Designing a Minibinder Against a MAP3K5-like Protein

How do you grip a helix whose greasy face is bordered by charge? That is the problem posed by this site on mitogen-activated protein kinase kinase kinase 5-like, from Amniota. Leucines run along a helix between glutamates and lysines, and beside them lies a patch of acids and tyrosines. Covering the leucines means displacing water, while the charges nearby need either water or a partner.

Here is the target: MKIETNRLLEELVQKEKELQALLCQAIEEKDQEIKHLKLKSQPIDIPGLPACHLNSPGANTEDSELTEWLRENGADEDTISRFLAEDYSLADVLYYVTRDDLKCLRLRGGMLCTLWKAITDFRDKQT

And here is our starting binder, 89 residues long: SPEYTANKIIEAAEVAIKLSNHLMSQIPDENSPDYQELKSIRSDAKKVLAKAKRLKAMYPNIPAEEVLANLRKMLKPMRRLKYLARKLQ

Co-folded model of the target and the binder:
Amino acid sequence: MKIETNRLLEELVQKEKELQALLCQAIEEKDQEIKHLKLKSQPIDIPGLPACHLNSPGANTEDSELTEWLRENGADEDTISRFLAEDYSLADVLYYVTRDDLKCLRLRGGMLCTLWKAITDFRDKQT
Amino acid sequence: SPEYTANKIIEAAEVAIKLSNHLMSQIPDENSPDYQELKSIRSDAKKVLAKAKRLKAMYPNIPAEEVLANLRKMLKPMRRLKYLARKLQ
Repeated sequence: MKIETNRLLEELVQKEKELQALLCQAIEEKDQEIKHLKLKSQPIDIPGLPACHLNSPGANTEDSELTEWLRENGADEDTISRFLAEDYSLADVLYYVTRDDLKCLRLRGGMLCTLWKAITDFRDKQT
Repeated sequence: SPEYTANKIIEAAEVAIKLSNHLMSQIPDENSPDYQELKSIRSDAKKVLAKAKRLKAMYPNIPAEEVLANLRKMLKPMRRLKYLARKLQ
């Protein structure tokens, strides 16, 4: 094993953790702002707005593939919206994302566990 | 702060470029899929690096949302590189 490869890989992992922490903080701040606006009794969901922003399902091939996979695995529309807002592709989800990456999406209920099981089941079949 | 975040993106991109170059030097066939993937990762990291430097130069008016979008773009090649580096060990 190359000592220099291990050193650079450890440094990459540390930098990735630093960036992920900054992203996770930004997502957390948006979640708290949304909760604060809802507590003011102001409706935040304008009927049709999220659909207008993303078009109907199937309008974008990359987004359509991820959306379909998420729905097949029990994701609700809020979960799908969170994945799309963070610019994930299906390939990112199936091959590269970690459980910690998913935790930063602040998914409701048992959705994290459900989707992570689906991802690990997929990855186990690939080996 | 947006400036702090831009600096961290620069640091991450520089490490990703260094590691990509190091791994590419160990692969003799430049046409191999692993070499081409590393080249793609390096290219993506270089684009993010350039954007982070341009955003940082807008101080004190650095657009926070563009810095965050650039951060998201950096995480993708970092995940790919981490996966590939571990595979090649």

The binder meets the target mainly through its first and third helices. Every structure and binding outcome here is a computer prediction, not a measurement. We compare each design with the parent, meaning the best binder so far.

1. We begin in helix 3 with Arg79 to Tyr. The arginine rests on target Tyr96 and forms a salt bridge with target Asp101. This binder is predicted to match the parent, which we keep. The tyrosine only grazes target Glu16, and binder Lys76 loses hold of target Asp87. The contacts do not explain why these losses cost so little.

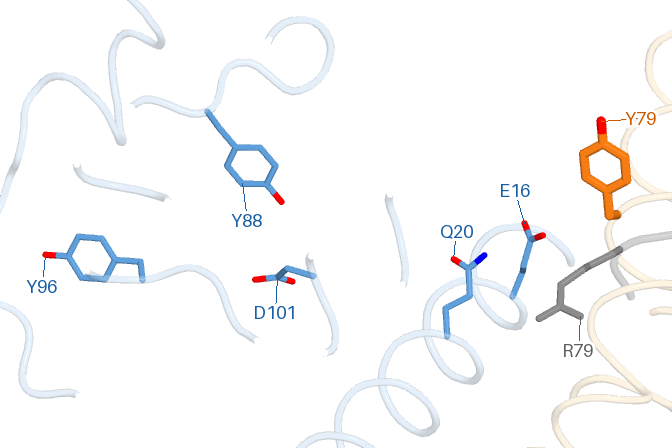
Binder Arg79 to Tyr, with the old side chain in gray, the new in orange, and target Glu16, Gln20, Tyr88, Tyr96 and Asp101 in blue. The close-ups each come from a single predicted structure, whose polar contacts are dashed; the text goes by what most predictions agree on, which may be fewer bonds.

2. Next comes Leu81 to Met, where helix 3 meets target Leu12. Relative to the parent, predicted binding improves, and we carry the substitution forward. Methionine touches the same leucine, so its flexible, unbranched chain may simply fit more comfortably.

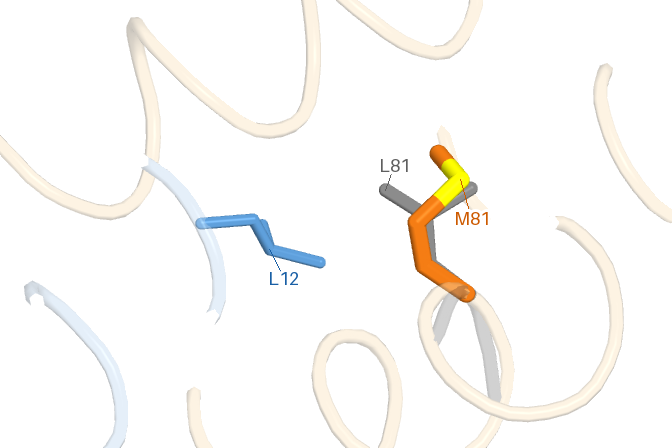
Binder Leu81 to Met, beside target Leu12.

3. In helix 1 we have Pro2 to Asp together with Leu19 to Phe. The proline has no lasting target contact, while the leucine lies against target Leu8, Leu9 and Leu12. With both adopted, the target is expected to be held more tightly, so this becomes the parent. Binder Asp2 stays off the interface, and Phe19 keeps those leucines while adding target Thr5. The broader ring plausibly covers more nonpolar surface, but we cannot credit either substitution alone.

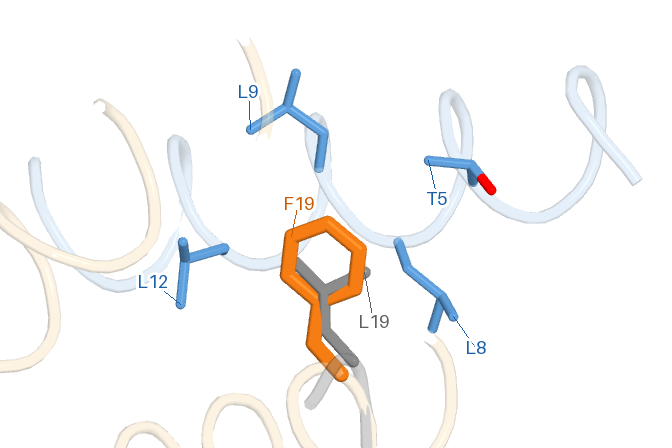
Binder Leu19 to Phe, with target Thr5, Leu8, Leu9 and Leu12.

4. Now take Lys76 to Arg in helix 3. The lysine pairs with target Asp87 and Asp92 and hydrogen-bonds to the Asp87 backbone. As modelled, this binder engages the target far less tightly than the parent does, and lysine stays. Arginine holds target Asp92 but loses Asp87, perhaps because its flat guanidinium fits poorly where a compact ammonium sat. Yet design 1 loses Asp87 without penalty, so that is at most a partial explanation.

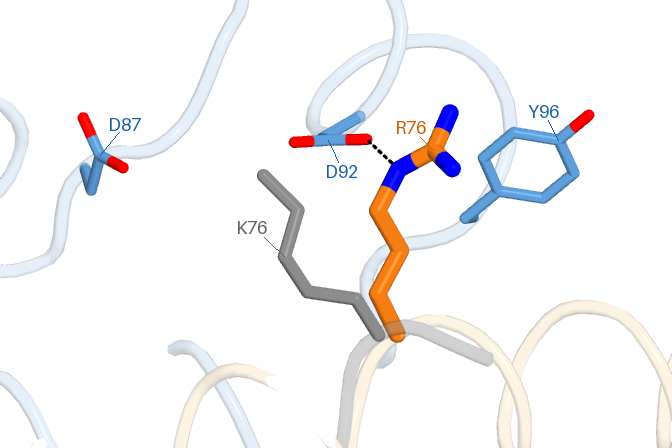
Binder Lys76 to Arg, with target Asp87, Asp92 and Tyr96.

5. One turn away is Arg72 to Lys. The arginine lies across target Leu23 and pairs with target Glu86, close to the positive charge of target Lys30. In the predictions, this substitution appears to compromise binding severely, and we leave it behind. Lysine keeps both partners, although packing slips elsewhere, at target Leu22 and Glu16. Arginine's reach may matter, but the local contacts hardly account for so large a drop.

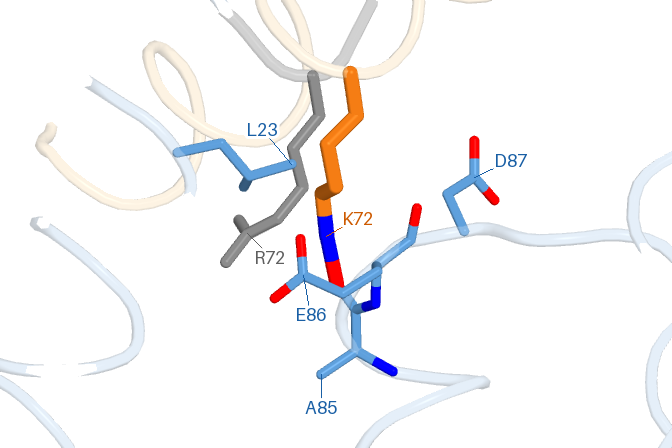
Binder Arg72 to Lys, with target Leu23, Ala85, Glu86 and Asp87.

6. Consider Leu68 to Arg, where helix 3 covers target Leu23 and Ala26. This binder is predicted to underperform the parent badly, so we keep leucine. Arginine touches the same residues but also presses against target Lys30. Repulsion probably adds to the cost of putting a charge on a nonpolar patch.

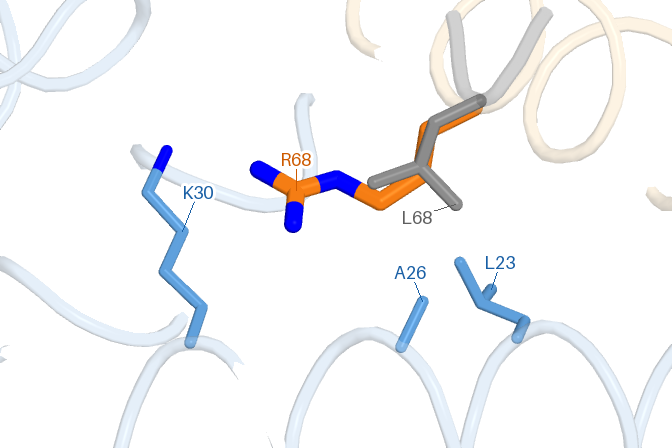
Binder Leu68 to Arg, with target Leu23, Ala26 and Lys30.

7. Then comes Leu75 to Lys, replacing a helix 3 side chain seated on target Leu19 and Leu23. Computed binding deteriorates sharply, and the parent stands. Lysine retains only target Leu23, and the salt bridge from binder Arg79 to target Asp101 disappears. A charged tip is presumably a poor cover for these leucines.

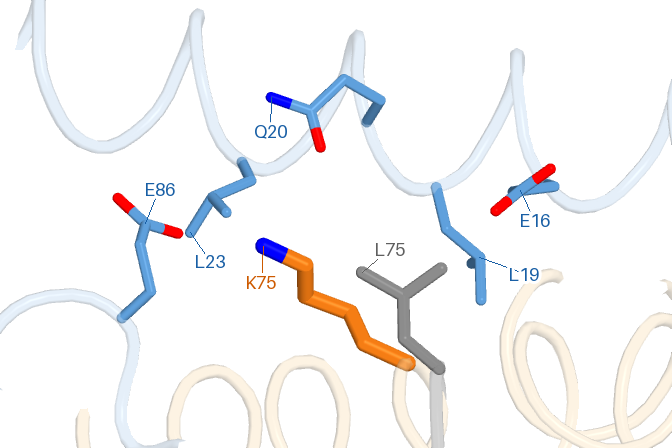
Binder Leu75 to Lys, with target Glu16, Leu19, Gln20, Leu23 and Glu86.

8. At the same position, over target Leu19 and Leu23, we have Leu75 to Pro. Should it be adopted, the target is expected to be held much more weakly, so we pass it over. Proline merely brushes target Leu23 and, lacking a backbone amide hydrogen, may also strain the helix. Both replacements suggest that leucine's nonpolar bulk matters here.

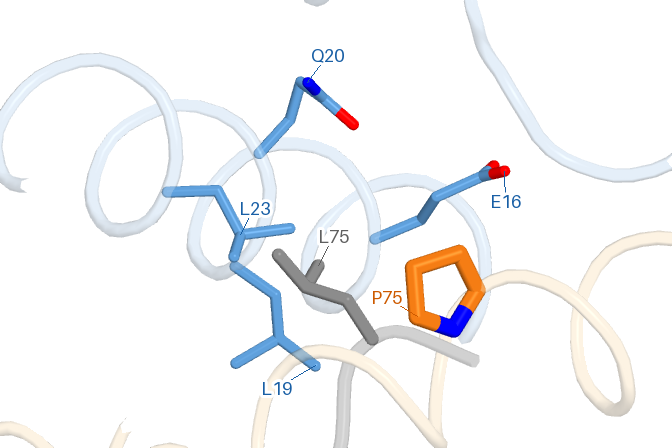
Binder Leu75 to Pro, with target Glu16, Leu19, Gln20 and Leu23.

9. Early in helix 3 we find Glu65 to Leu. The glutamate forms a salt bridge with target Lys30 and touches target Pro47. The modelled binder engages the target far less tightly than the parent does, and glutamate remains. Leucine finds no stable partner, which suggests that the charge pair secures this end of the interface.

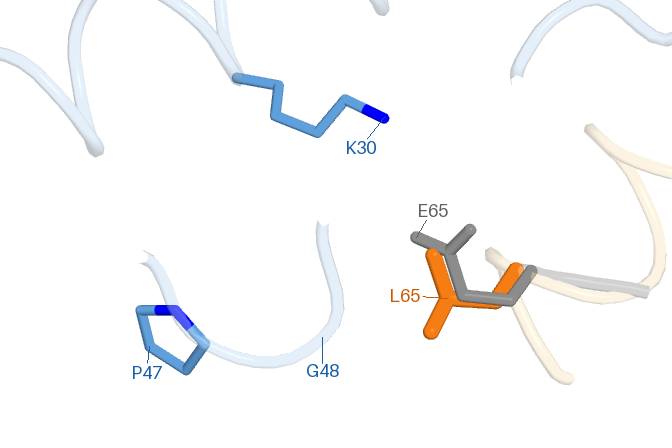
Binder Glu65 to Leu, with target Lys30, Pro47 and Gly48.

10. Back in helix 1, Ala12 to Met replaces a methyl group touching target Leu19. Computationally, this appears to damage binding greatly, so we retain alanine. Methionine adds target Leu12, Lys15 and Glu16, but binder Met78 loses its packing on the latter two. The larger side chain probably crowds its neighbor: touching more residues need not mean fitting better.

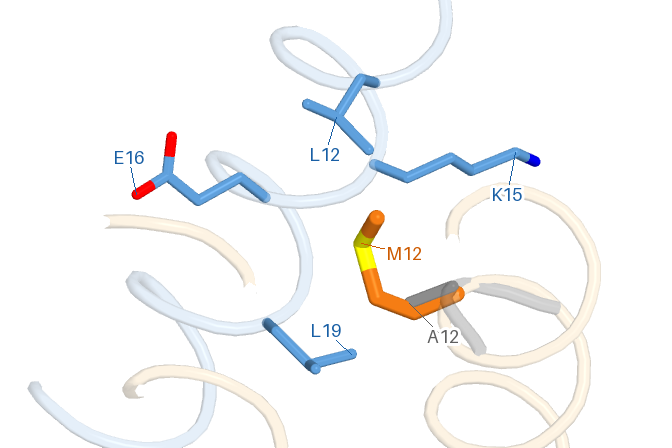
Binder Ala12 to Met, with target Leu12, Lys15, Glu16 and Leu19.

11. With Arg80 to Gly, we change a helix 3 residue that leans on target Tyr96. This binder is predicted to fall far short of the parent and is set aside. Glycine scarcely reaches the ring, and binder Lys76 lets go of target Asp87. Lost packing and a floppier helix could both contribute.

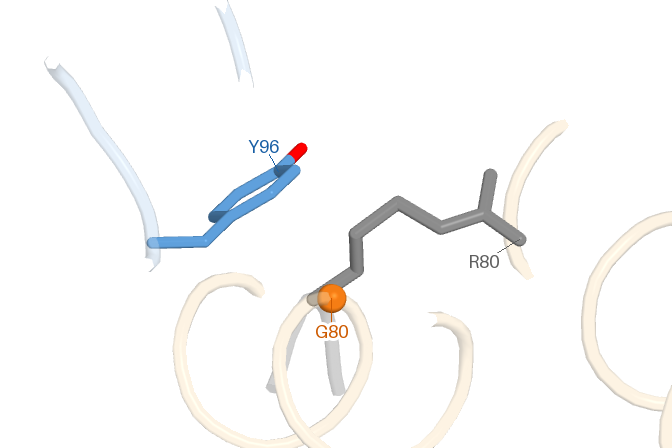
Binder Arg80 to Gly, beside target Tyr96.

12. At the binder's C-terminus comes Gln89 to Thr. In this parent, the glutamine just skims target Thr5 and Asn6. Predicted binding persists essentially unchanged, and we keep the parent. Threonine skims only target Thr5, so this loose end probably contributes little either way.

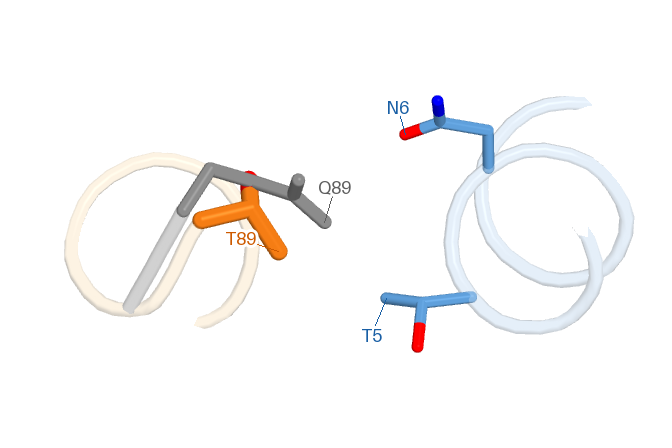
Binder Gln89 to Thr, with target Thr5 and Asn6.

13. Now consider Lys82 to Arg in helix 3. The lysine touches target Val13 and forms a salt bridge with target Glu16. With arginine, the target is expected to be held more tightly, giving us a new parent. Arginine gives up target Val13, keeps the bridge and hydrogen-bonds to the backbone of target Tyr96, while binder Arg79 gains a hydrogen bond to target Tyr88. The guanidinium's extra donors may let one side chain link the target's long helix to its tyrosine patch.

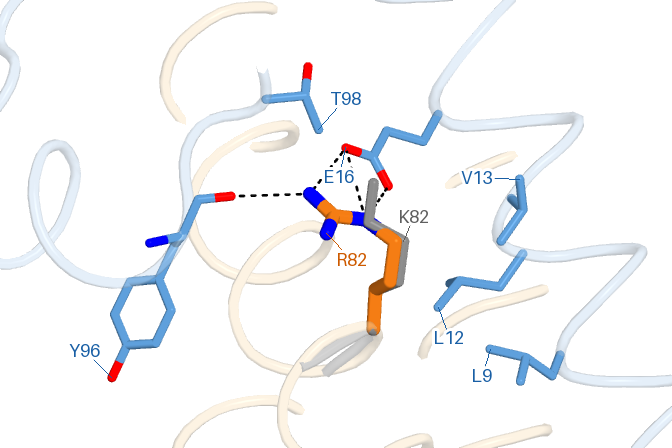
Binder Lys82 to Arg, with target residues including Val13, Glu16 and Tyr96.

14. Also in helix 3, Leu71 to Arg arrives with Met74 to Leu. The original leucine covers target Leu19, Leu22 and Leu23, and the methionine touches target Leu19. As modelled, this binder engages the target much less tightly than the parent does, and neither substitution is kept. Binder Leu74 preserves its contact, but Arg71 loses target Leu22, and binder Leu68 comes away from target Leu23 and Ala26. A charge among leucines is a plausible cause, though the two effects cannot be separated.

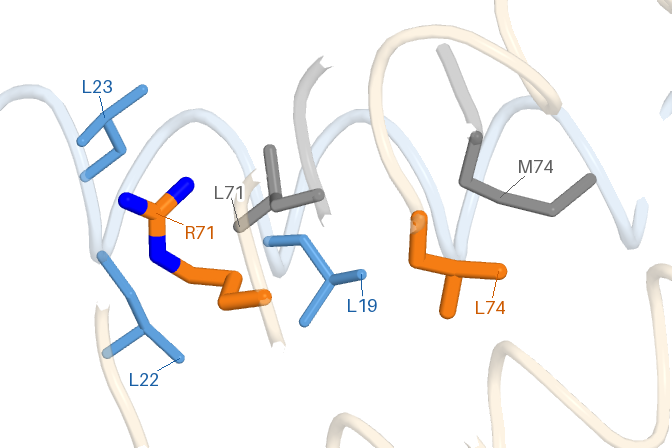
Binder Leu71 to Arg and Met74 to Leu, with target Leu19, Leu22 and Leu23.

15. Leu84 to Val changes a helix 3 residue with no persistent target contact. This binder is predicted to match the parent, which stays. Valine makes no lasting contact either, which probably explains the tolerance.

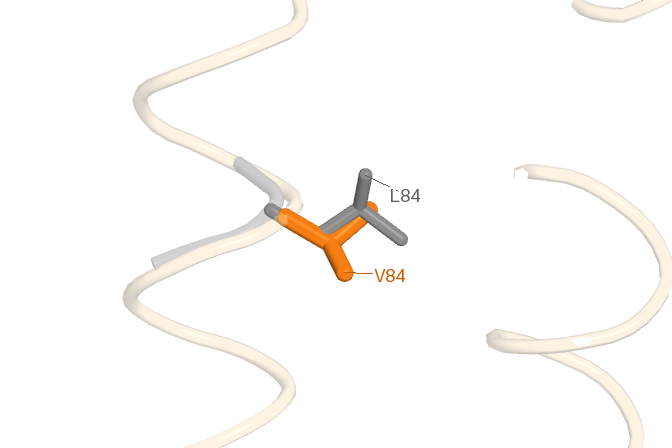
Binder Leu84 to Val, with no target residue near enough to draw.

16. In helix 1 we have Lys8 to Tyr. The lysine pairs with target Glu18 and rests on target Leu22, near the like charge of target Lys15. Computed binding holds about steady, so the parent remains. Tyrosine lies against target Glu18 and Leu22, and its packing, with the relief of repulsion, may offset the lost salt bridge.

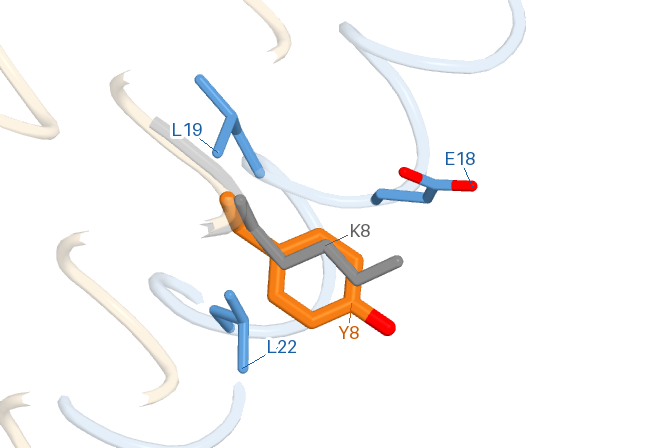
Binder Lys8 to Tyr, with target Glu18, Leu19 and Leu22.

The best binder overall is therefore design 13, which carries Pro2 to Asp, Leu19 to Phe, Leu81 to Met and Lys82 to Arg. It is predicted to bind far better than the start, and its interface is modelled with confidence.

Its sequence is: SDEYTANKIIEAAEVAIKFSNHLMSQIPDENSPDYQELKSIRSDAKKVLAKAKRLKAMYPNIPAEEVLANLRKMLKPMRRMRYLARKLQ

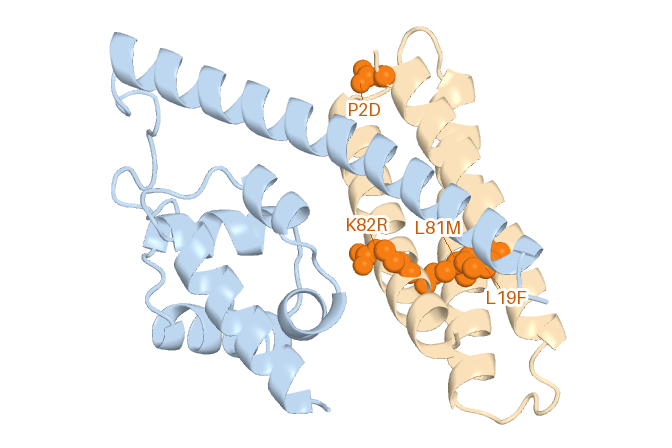
The whole final complex, with the target pale blue, the binder pale orange and side chains that differ from the start as orange spheres.

So what does this target want? Along its leucine stripe, the predictions favor a fitted nonpolar surface: binder leucines at 68, 71 and 75, methionine at 81, a small residue at 12, and phenylalanine at 19, though 19 and 71 are tested only in paired substitutions.

Around that stripe, they favor particular charged side chains: binder Glu65 for target Lys30, binder Arg72 for target Glu86, and binder Lys76 for target Asp87 and Asp92. Binder Arg80 rests on target Tyr96, while binder Arg82 joins that tyrosine's backbone to target Glu16. Binder positions 8, 79, 84 and 89 tolerate the replacements tried.

The predictions argue against putting charge on the leucines, crowding position 12, or placing proline or glycine at contact positions in helix 3. They also caution against treating lysine and arginine as interchangeable, because the favored choice here depends on the position.